Engineer: The target is a DUF4286 domain-containing protein from Psychroflexus.

Target sequence: MLIYNMTMNVDESIHLKWKQWLDESYIPSMLNTKKFSKALITQVMVNEEMGGITYSIQFTAPTESHLEAFQQVHKPKVESKFQQFKGKVVFFSSVLKVVSEH

Starting minibinder: NNSSSSEEALLLLEYLAAIANAAASRERGEEALEKARRIVEKIEKESGISLEEFKDILKENGMEDIEINFSDGKKIDLSIDELVDIVKSQ

Predicted complex (target, then binder):
């Protein structure tokens, strides 16, 4: 079981519009690929104000094959949707392996 | 049942987010970069994990490169060494 983590730093000026888009378009589009069983959205909290607001969006992929298929088939199309925010969203992904849960 | 693996995962996400923000902030100007560096320094102090140790953890887990993407389509590909250098750079 793998987690595809998207870290997004969002400029304050577009935060509300981005959050609405996240909930109404991005998350549904990611889940509609059928490569992820779950999405968890968290905000990264820091003691000092960062430039922008940082979110971690963790998508659970049941198997490596699901994630590979997402990356080959769906990833470019989904990422093109970010263009509406111009340069005000910065993002990167990481892949996490679930080792244990308690 | 060691809850430290959840704490370690959260710390790694926080650390990565801060480092990527510093790299992105270089594109936004010197003041933004300096603010982001202070955040990374704070995480380093509070965690007890140095930036060099964090770099080693990433490489040991097979991460040699990171692709930082901007919503306007700009992409910056960095080795983990280069990413750390941006944060440490004077």
């Amino acid at each position: 079981m793998l987690i595809y983590n998207m870290t997004m730093n969002v400029d304050e000026s577009i935060h509300l519009k981005w959050k609405q888009w996240l909930d109404e378009s991005y998350i549904p589009s990611m889940l509609n690929t059928k490569k992820f069983s779950k999405a968890l959205i968290t905000q990264v909290m820091v003691n000092e104000e960062m430039g922008g607001i940082t979110y971690s969006i963790q998508f659970t992929a049941p198997t490596e094959s699901h994630l590979e298929a997402f990356q080959q088939v769906h990833k470019p199309k989904v990422e093109s949707k970010f263009q509406q925010f111009k340069g005000k969203v910065v993002f990167f992904s990481s892949v996490l392996k679930v080792v244990s849960e308690h | 049942n060691n809850s430290s693996s959840s704490e370690e995962a959260l710390l790694l996400l926080e650390y990565l987010a801060a480092i990527a923000n510093a790299a992105a902030s270089r594109e936004r100007g010197e003041e933004a970069l300096e603010k982001a560096r202070r955040i990374v320094e704070k995480i380093e102090k509070e965690s007890g994990i140095s930036l060099e140790e964090f770099k080693d953890i990433l490489k040991e887990n097979g991460m040699e490169d990171i692709e930082i993407n901007f919503s306007d389509g700009k992409k910056i590909d960095l080795s983990i060494d280069e990413l750390v250098d941006i944060v440490k750079s004077q």

All structures and binding outcomes here are computed predictions, not measurements.

What do the binder replacements S3M, Y15G and A18I do together?

Analyst: The predicted effect is positive, and this design becomes the parent. None of the new residues, in the opening loop and helix 1, steadily touches the target. Elsewhere, binder A24 meets target N9 and binder R28 hydrogen-bonds to the target's G51 backbone, while binder N21 leaves target M50. The benefit may be indirect.

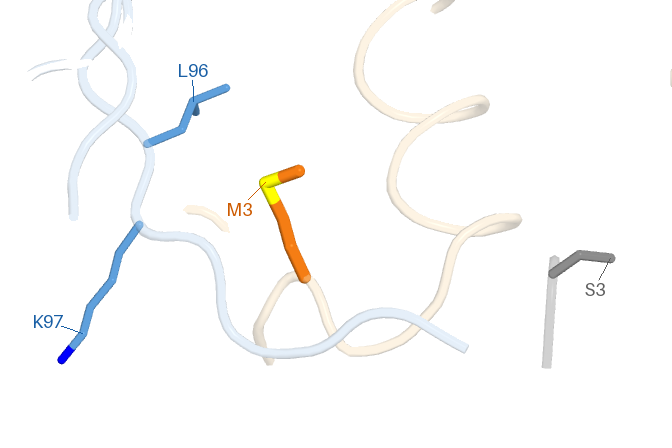
S3M near target L96 and K97, with the old binder overlaid on the new pose (old side chain gray, new orange, target residues blue). The close-ups each come from a single predicted structure, whose polar contacts are dashed; only those that persist from model to model count as bonds in the text.

Engineer: What about A24S with E67Q?

Analyst: The predicted effect is negative, so the parent stays. Binder A24 rests against target N9 and V90, whereas serine only grazes V90, and binder R28 loses its hydrogen bond to N9. Position 67, on strand 1, remains peripheral. Serine may be too polar here, though neither replacement is tested alone.

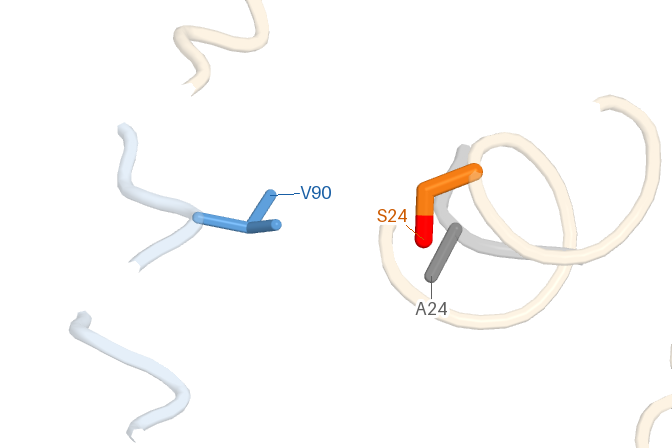
A24S beside target V90, with the old binder overlaid on the new pose.

Engineer: And I68L alone?

Analyst: It has a large negative predicted effect. The strand 1 isoleucine lies against target F92, and with leucine no reliable complex emerges. Both are hydrophobic and equal in size, so isoleucine's shape, or its preference for strands, probably matters.

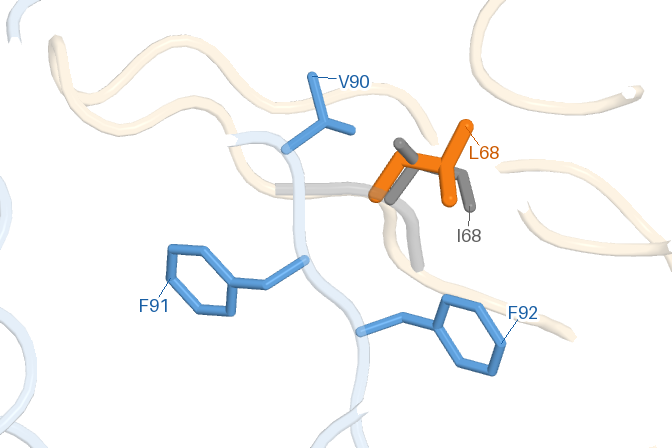
I68L with target V90, F91 and F92.

Engineer: How does I66F fare?

Analyst: The predicted effect is strongly positive, making this the parent. Phenylalanine keeps this strand 1 position against target F92, and binder M63 gains contact with target L96. The larger aromatic side chain plausibly fills out the hydrophobic interface.

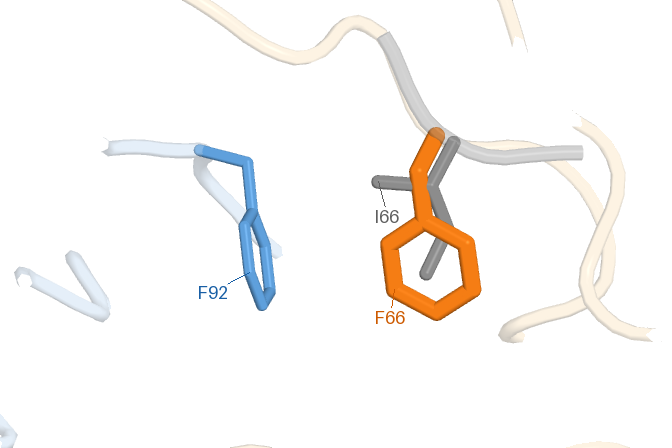
I66F beside target F92.

Engineer: What happens with L16T and E67I?

Analyst: Their predicted effect is strongly negative. Threonine in helix 1 still meets target F92, and binder position 67 stays marginal, but binder L12 and M63 both lose target L96. A shorter, more polar residue at 16 may support the surrounding packing less well, though E67I could contribute.

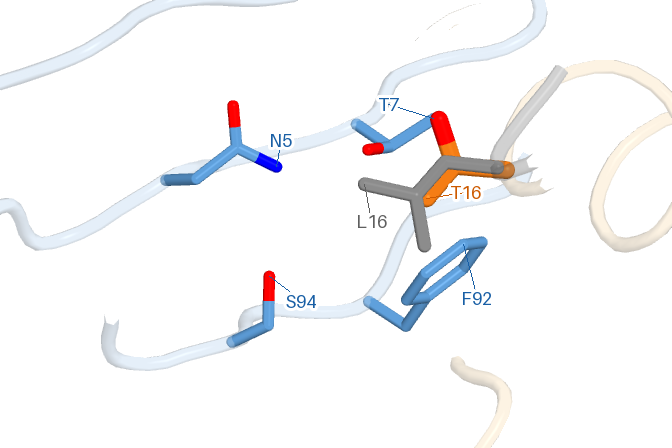
L16T among target N5, T7, F92 and S94.

Engineer: How about R28K, K42F and I43L?

Analyst: A large negative effect is predicted. Lysine loses the arginine's hydrogen bonds to target N9 and the G51 backbone. In helix 2, the new phenylalanine meets target V46, N47 and M50, but binder position 43 lets go of V46. The binder shifts, and its A17 leaves target V44 and T54. No single replacement can be blamed.

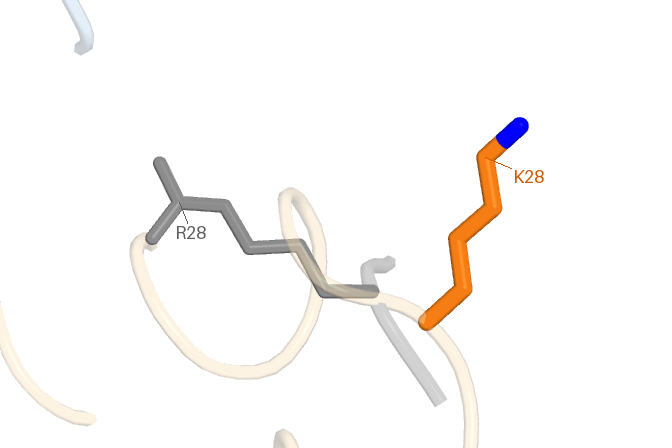
R28K, with the old binder overlaid on the new pose.

Engineer: What if R28Y accompanies I68L?

Analyst: The predicted effect is strongly negative. Tyrosine trades the hydrogen bonds to target N9 and G51 for one to the G87 backbone, and binder A24 loses target V90. Binder L68 does touch target F92 here, but it is unfavorable alone, so tyrosine's share is unclear.

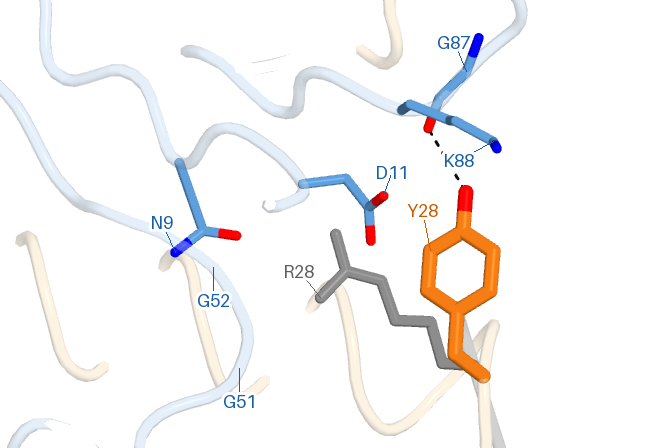
R28Y with target N9, D11, G51 and G87.

Engineer: What do L12E, E14L and I86H give?

Analyst: They give a large negative predicted effect. Glutamate at 12, in helix 1, gives up target L96, while binder position 14 still only brushes target V44 and binder position 86, in helix 4, makes no lasting contact. The binder moves, separating its L16 from target F92 and its A17 from target V44 and T54. Negative charge at 12 may be unsuitable, but it isn't isolated.

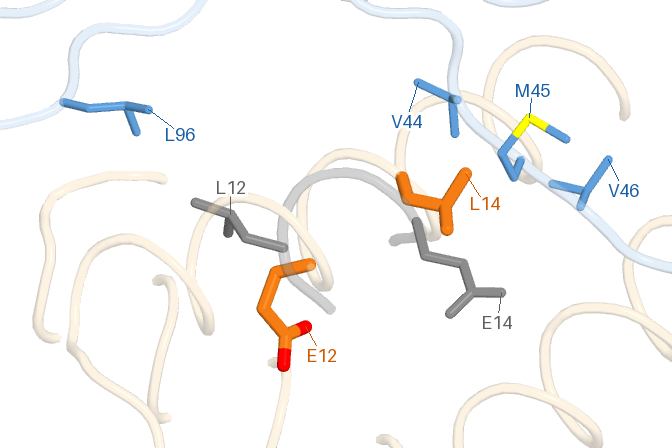
E14L and L12E with target V44, M45, V46 and L96.

Engineer: And E14D, A24R and K75R?

Analyst: This design's predicted effect is strongly negative. Arginine at 24 hydrogen-bonds to target N9 while binder R28 loses that bond, suggesting competition. On strand 2, K75R loses a salt bridge to target E79 despite keeping its charge. Aspartate at 14 only skims the target.

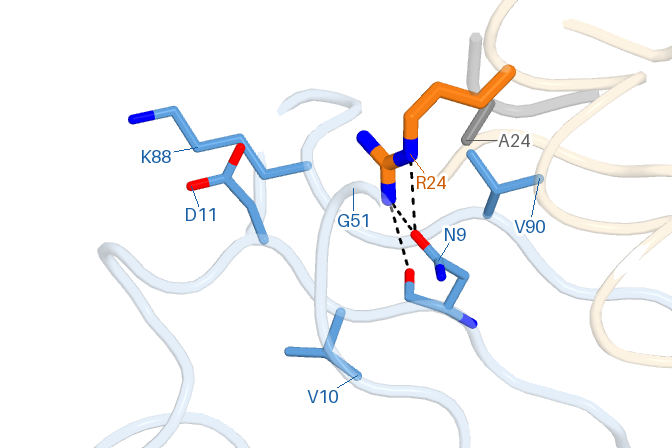
A24R near target N9, D11 and V90.

Engineer: What comes of A17Y, I19Y and N21T?

Analyst: The predicted effect is strongly negative, with no dependable binding arrangement. In the parent's helix 1, A17 sits against target V44 and T54, I19 against target F92, and N21 against target M50, with a hydrogen bond to the target's G51 backbone. Tyrosines may be too bulky for this close fit.

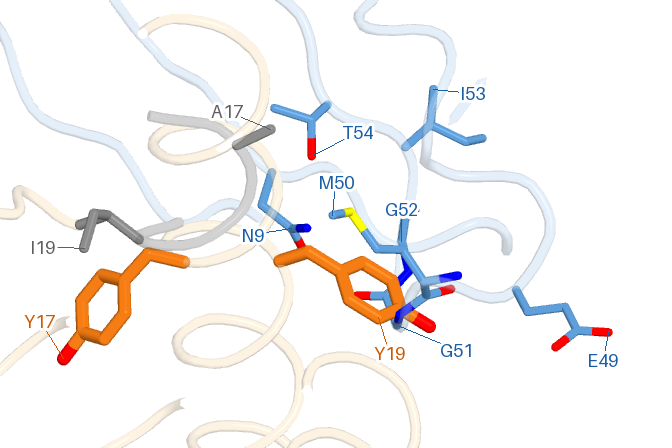
A17Y and I19Y overlaid on the parent's pose, near target N9, M50 and T54.

Engineer: What about N1S with L12R?

Analyst: Their predicted effect is positive, and the design becomes the parent. Position 1 has no steady target contact either way, and arginine at 12 only brushes target L96, where leucine was packed. In helix 2, binder I39 gains target N47 and binder K42 forms a salt bridge with target E49. Leucine at 12 thus appears dispensable, though the local contacts don't explain the gain.

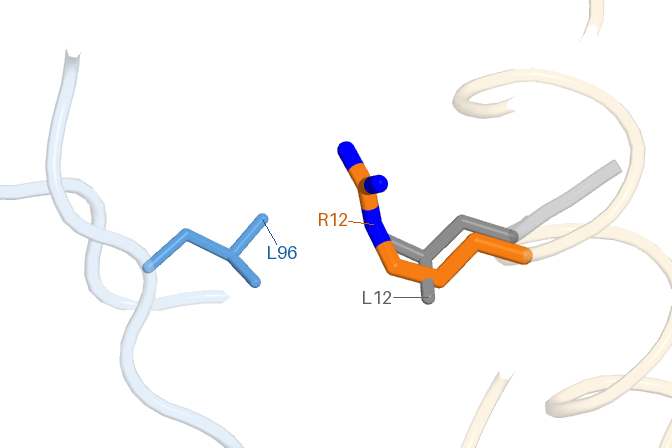
L12R beside target L96.

Engineer: What does L16H do alone?

Analyst: Its predicted effect is strongly negative. Histidine keeps contact with target F92 and adds hydrogen bonds to target N5 and T7, but binder E14, A20 and I39 lose target V46, F92 and N47, respectively. The new polar bonds apparently cannot make up for leucine's hydrophobic fit.

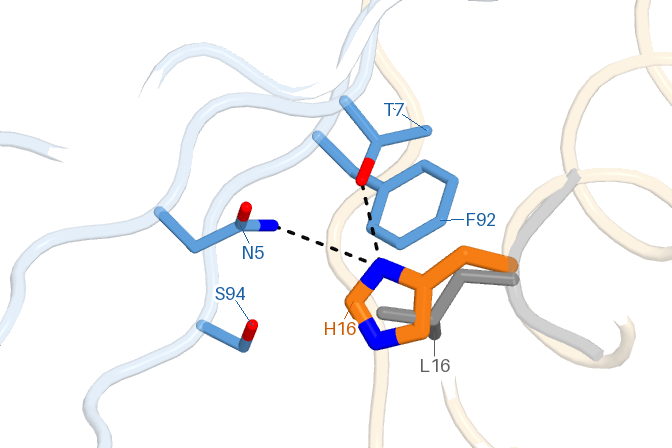
L16H among target N5, T7, F92 and S94.

Engineer: And L16H with A23K and F54L?

Analyst: A strongly negative effect is predicted, and the binder cannot be placed reliably. In the parent, A23 in helix 1 lightly touches target V90, and F54 in helix 3 has no steady target contact. Disturbing binder L16 beside target F92 may account for much of the loss.

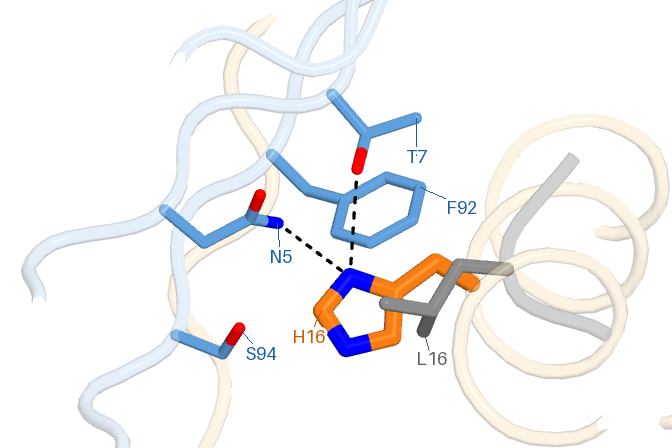
L16H with target N5, T7, F92 and S94.

Engineer: How do L16H, A20M and A23K fare?

Analyst: The predicted effect is again strongly negative, without a trustworthy complex. Binder L16 and A20, a helical turn apart, both lie against target F92 in the parent, so a polar ring and a longer side chain may crowd that patch.

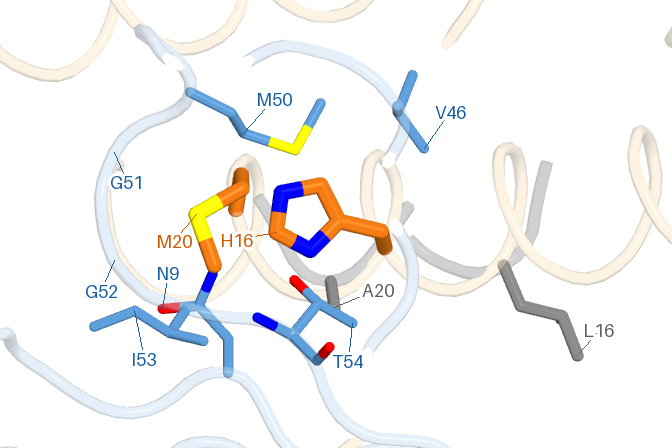
L16H and A20M overlaid on the parent's pose, near target N9, V46, M50 and T54.

Engineer: What about just L16H and A23K?

Analyst: That pair has a large negative predicted effect. L16H alone retains a defined placement against target F92, but this design has none, suggesting that a long, charged lysine near target V90 adds to the disruption.

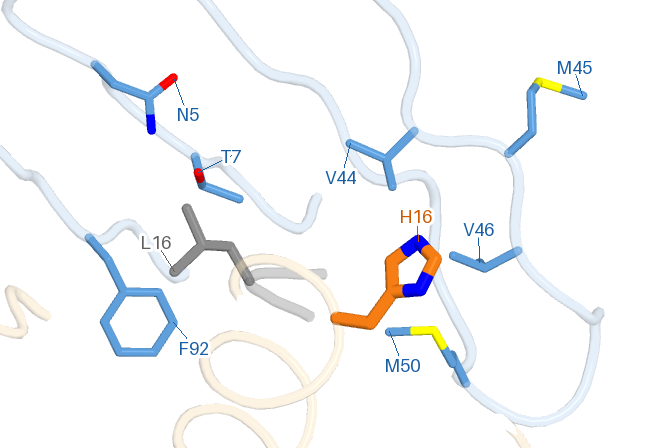
L16H with target N5, T7, V46 and F92.

Engineer: What happens with A17I and I43M?

Analyst: The predicted effect is strongly negative, leaving the binder's placement uncertain. The parent's A17 fits against target V44 and T54, and its I43 against target V46 and N47. Branched isoleucine may not fit the alanine's space, although methionine could also be responsible.

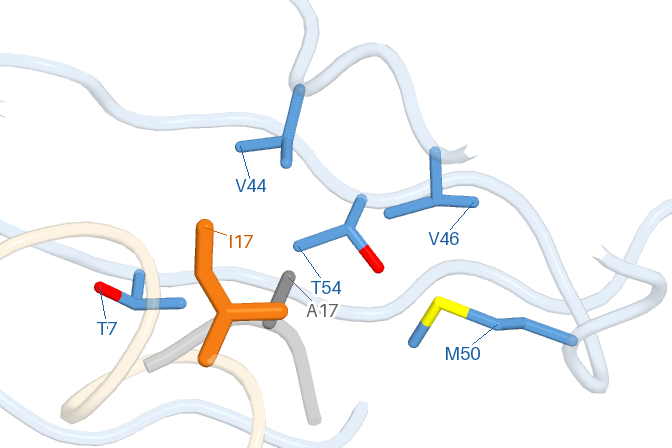
A17I among target T7, V44, V46, M50 and T54.

Engineer: And L16H, N21I and A23K together?

Analyst: The predicted effect is negative. The binder repositions: its H16 moves from target F92 to V46, E48, M50 and T54, and its K23 hydrogen-bonds to target N9. Binder A17 loses target V44 and T54, and binder position 21 loses target M50. Adding N21I softens the loss seen with L16H and A23K, though the isoleucine has no steady contact to explain why.

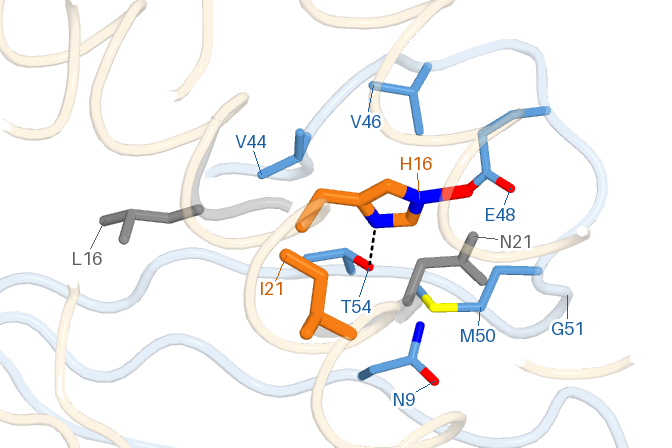
L16H and N21I with target N9, V46, E48, M50 and T54.

Engineer: What does L16H with A20M give?

Analyst: It gives a large negative predicted effect and no reliable complex. Since L16H alone still has a defined placement, methionine at 20 seems to do further harm, perhaps because only a small residue fits there against target F92.

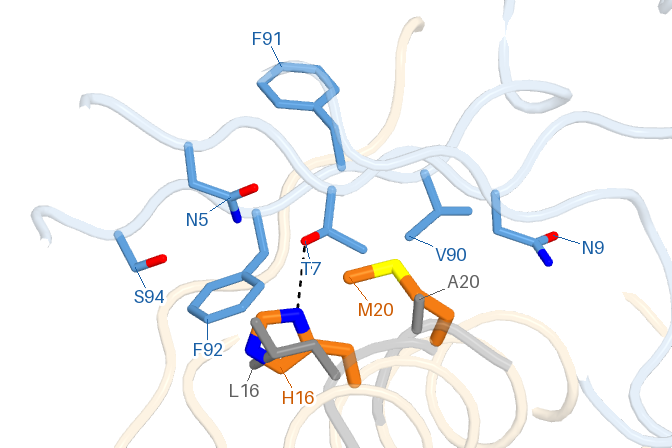
A20M and L16H near target T7, N9, V90 and F92.

Engineer: How about L16H, A23K and R28G?

Analyst: The predicted effect is strongly negative. The binder shifts, with its H16 hydrogen-bonding to target E48 and T54 and its K23 to target N9. Glycine removes the arginine's hydrogen bond to target N9 and salt bridge to target D11, and binder A17 leaves target V44 and T54. The new contacts apparently do not compensate.

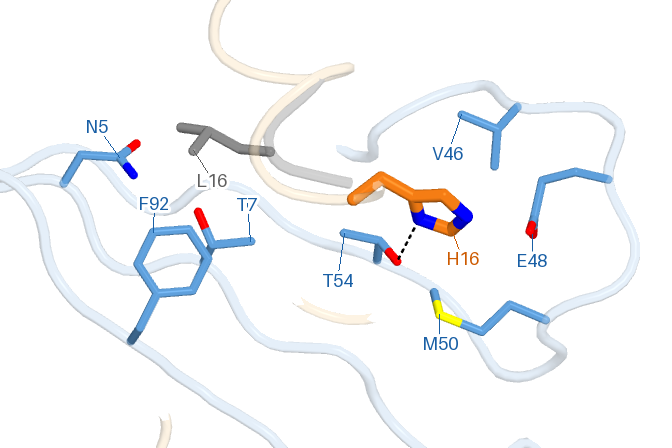
L16H with target V46, E48, M50, T54 and F92.

Engineer: Which design is best overall?

Analyst: The one carrying N1S, S3M, L12R, Y15G, A18I and I66F, whose combined predicted effect relative to the start is strongly positive.

Its sequence: SNMSSSEEALLRLEGLAIIANAAASRERGEEALEKARRIVEKIEKESGISLEEFKDILKENGMEDFEINFSDGKKIDLSIDELVDIVKSQ

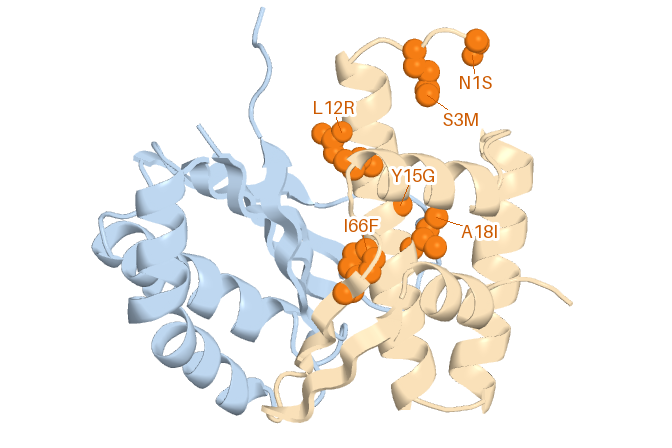
The whole final complex, target pale blue and binder pale orange, with side chains that differ from the start as orange spheres.

Engineer: What does this target want from a binder?

Analyst: The predictions favor a hydrophobic cluster around target F92, built from binder L16, I19, A20, F66 and I68. Single replacements give the clearest evidence: phenylalanine over isoleucine at 66, isoleucine over leucine at 68, and leucine over histidine at 16. Binder N69, S71 and D72, never varied, add backbone hydrogen bonds to target residues including F91, V89 and K86.

Combined replacements suggest keeping small alanines at binder positions 17, 20 and 24, and arginine at 28 to reach target N9 and D11. In helix 2, hydrophobic I39 and I43 cover the target loop around V46 to M50, while binder K42 pairs with target E49.

The predictions disfavor polar residues at binder position 16, bulk on the close-fitting face of helix 1, and new hydrogen bonds that come at the expense of existing packing.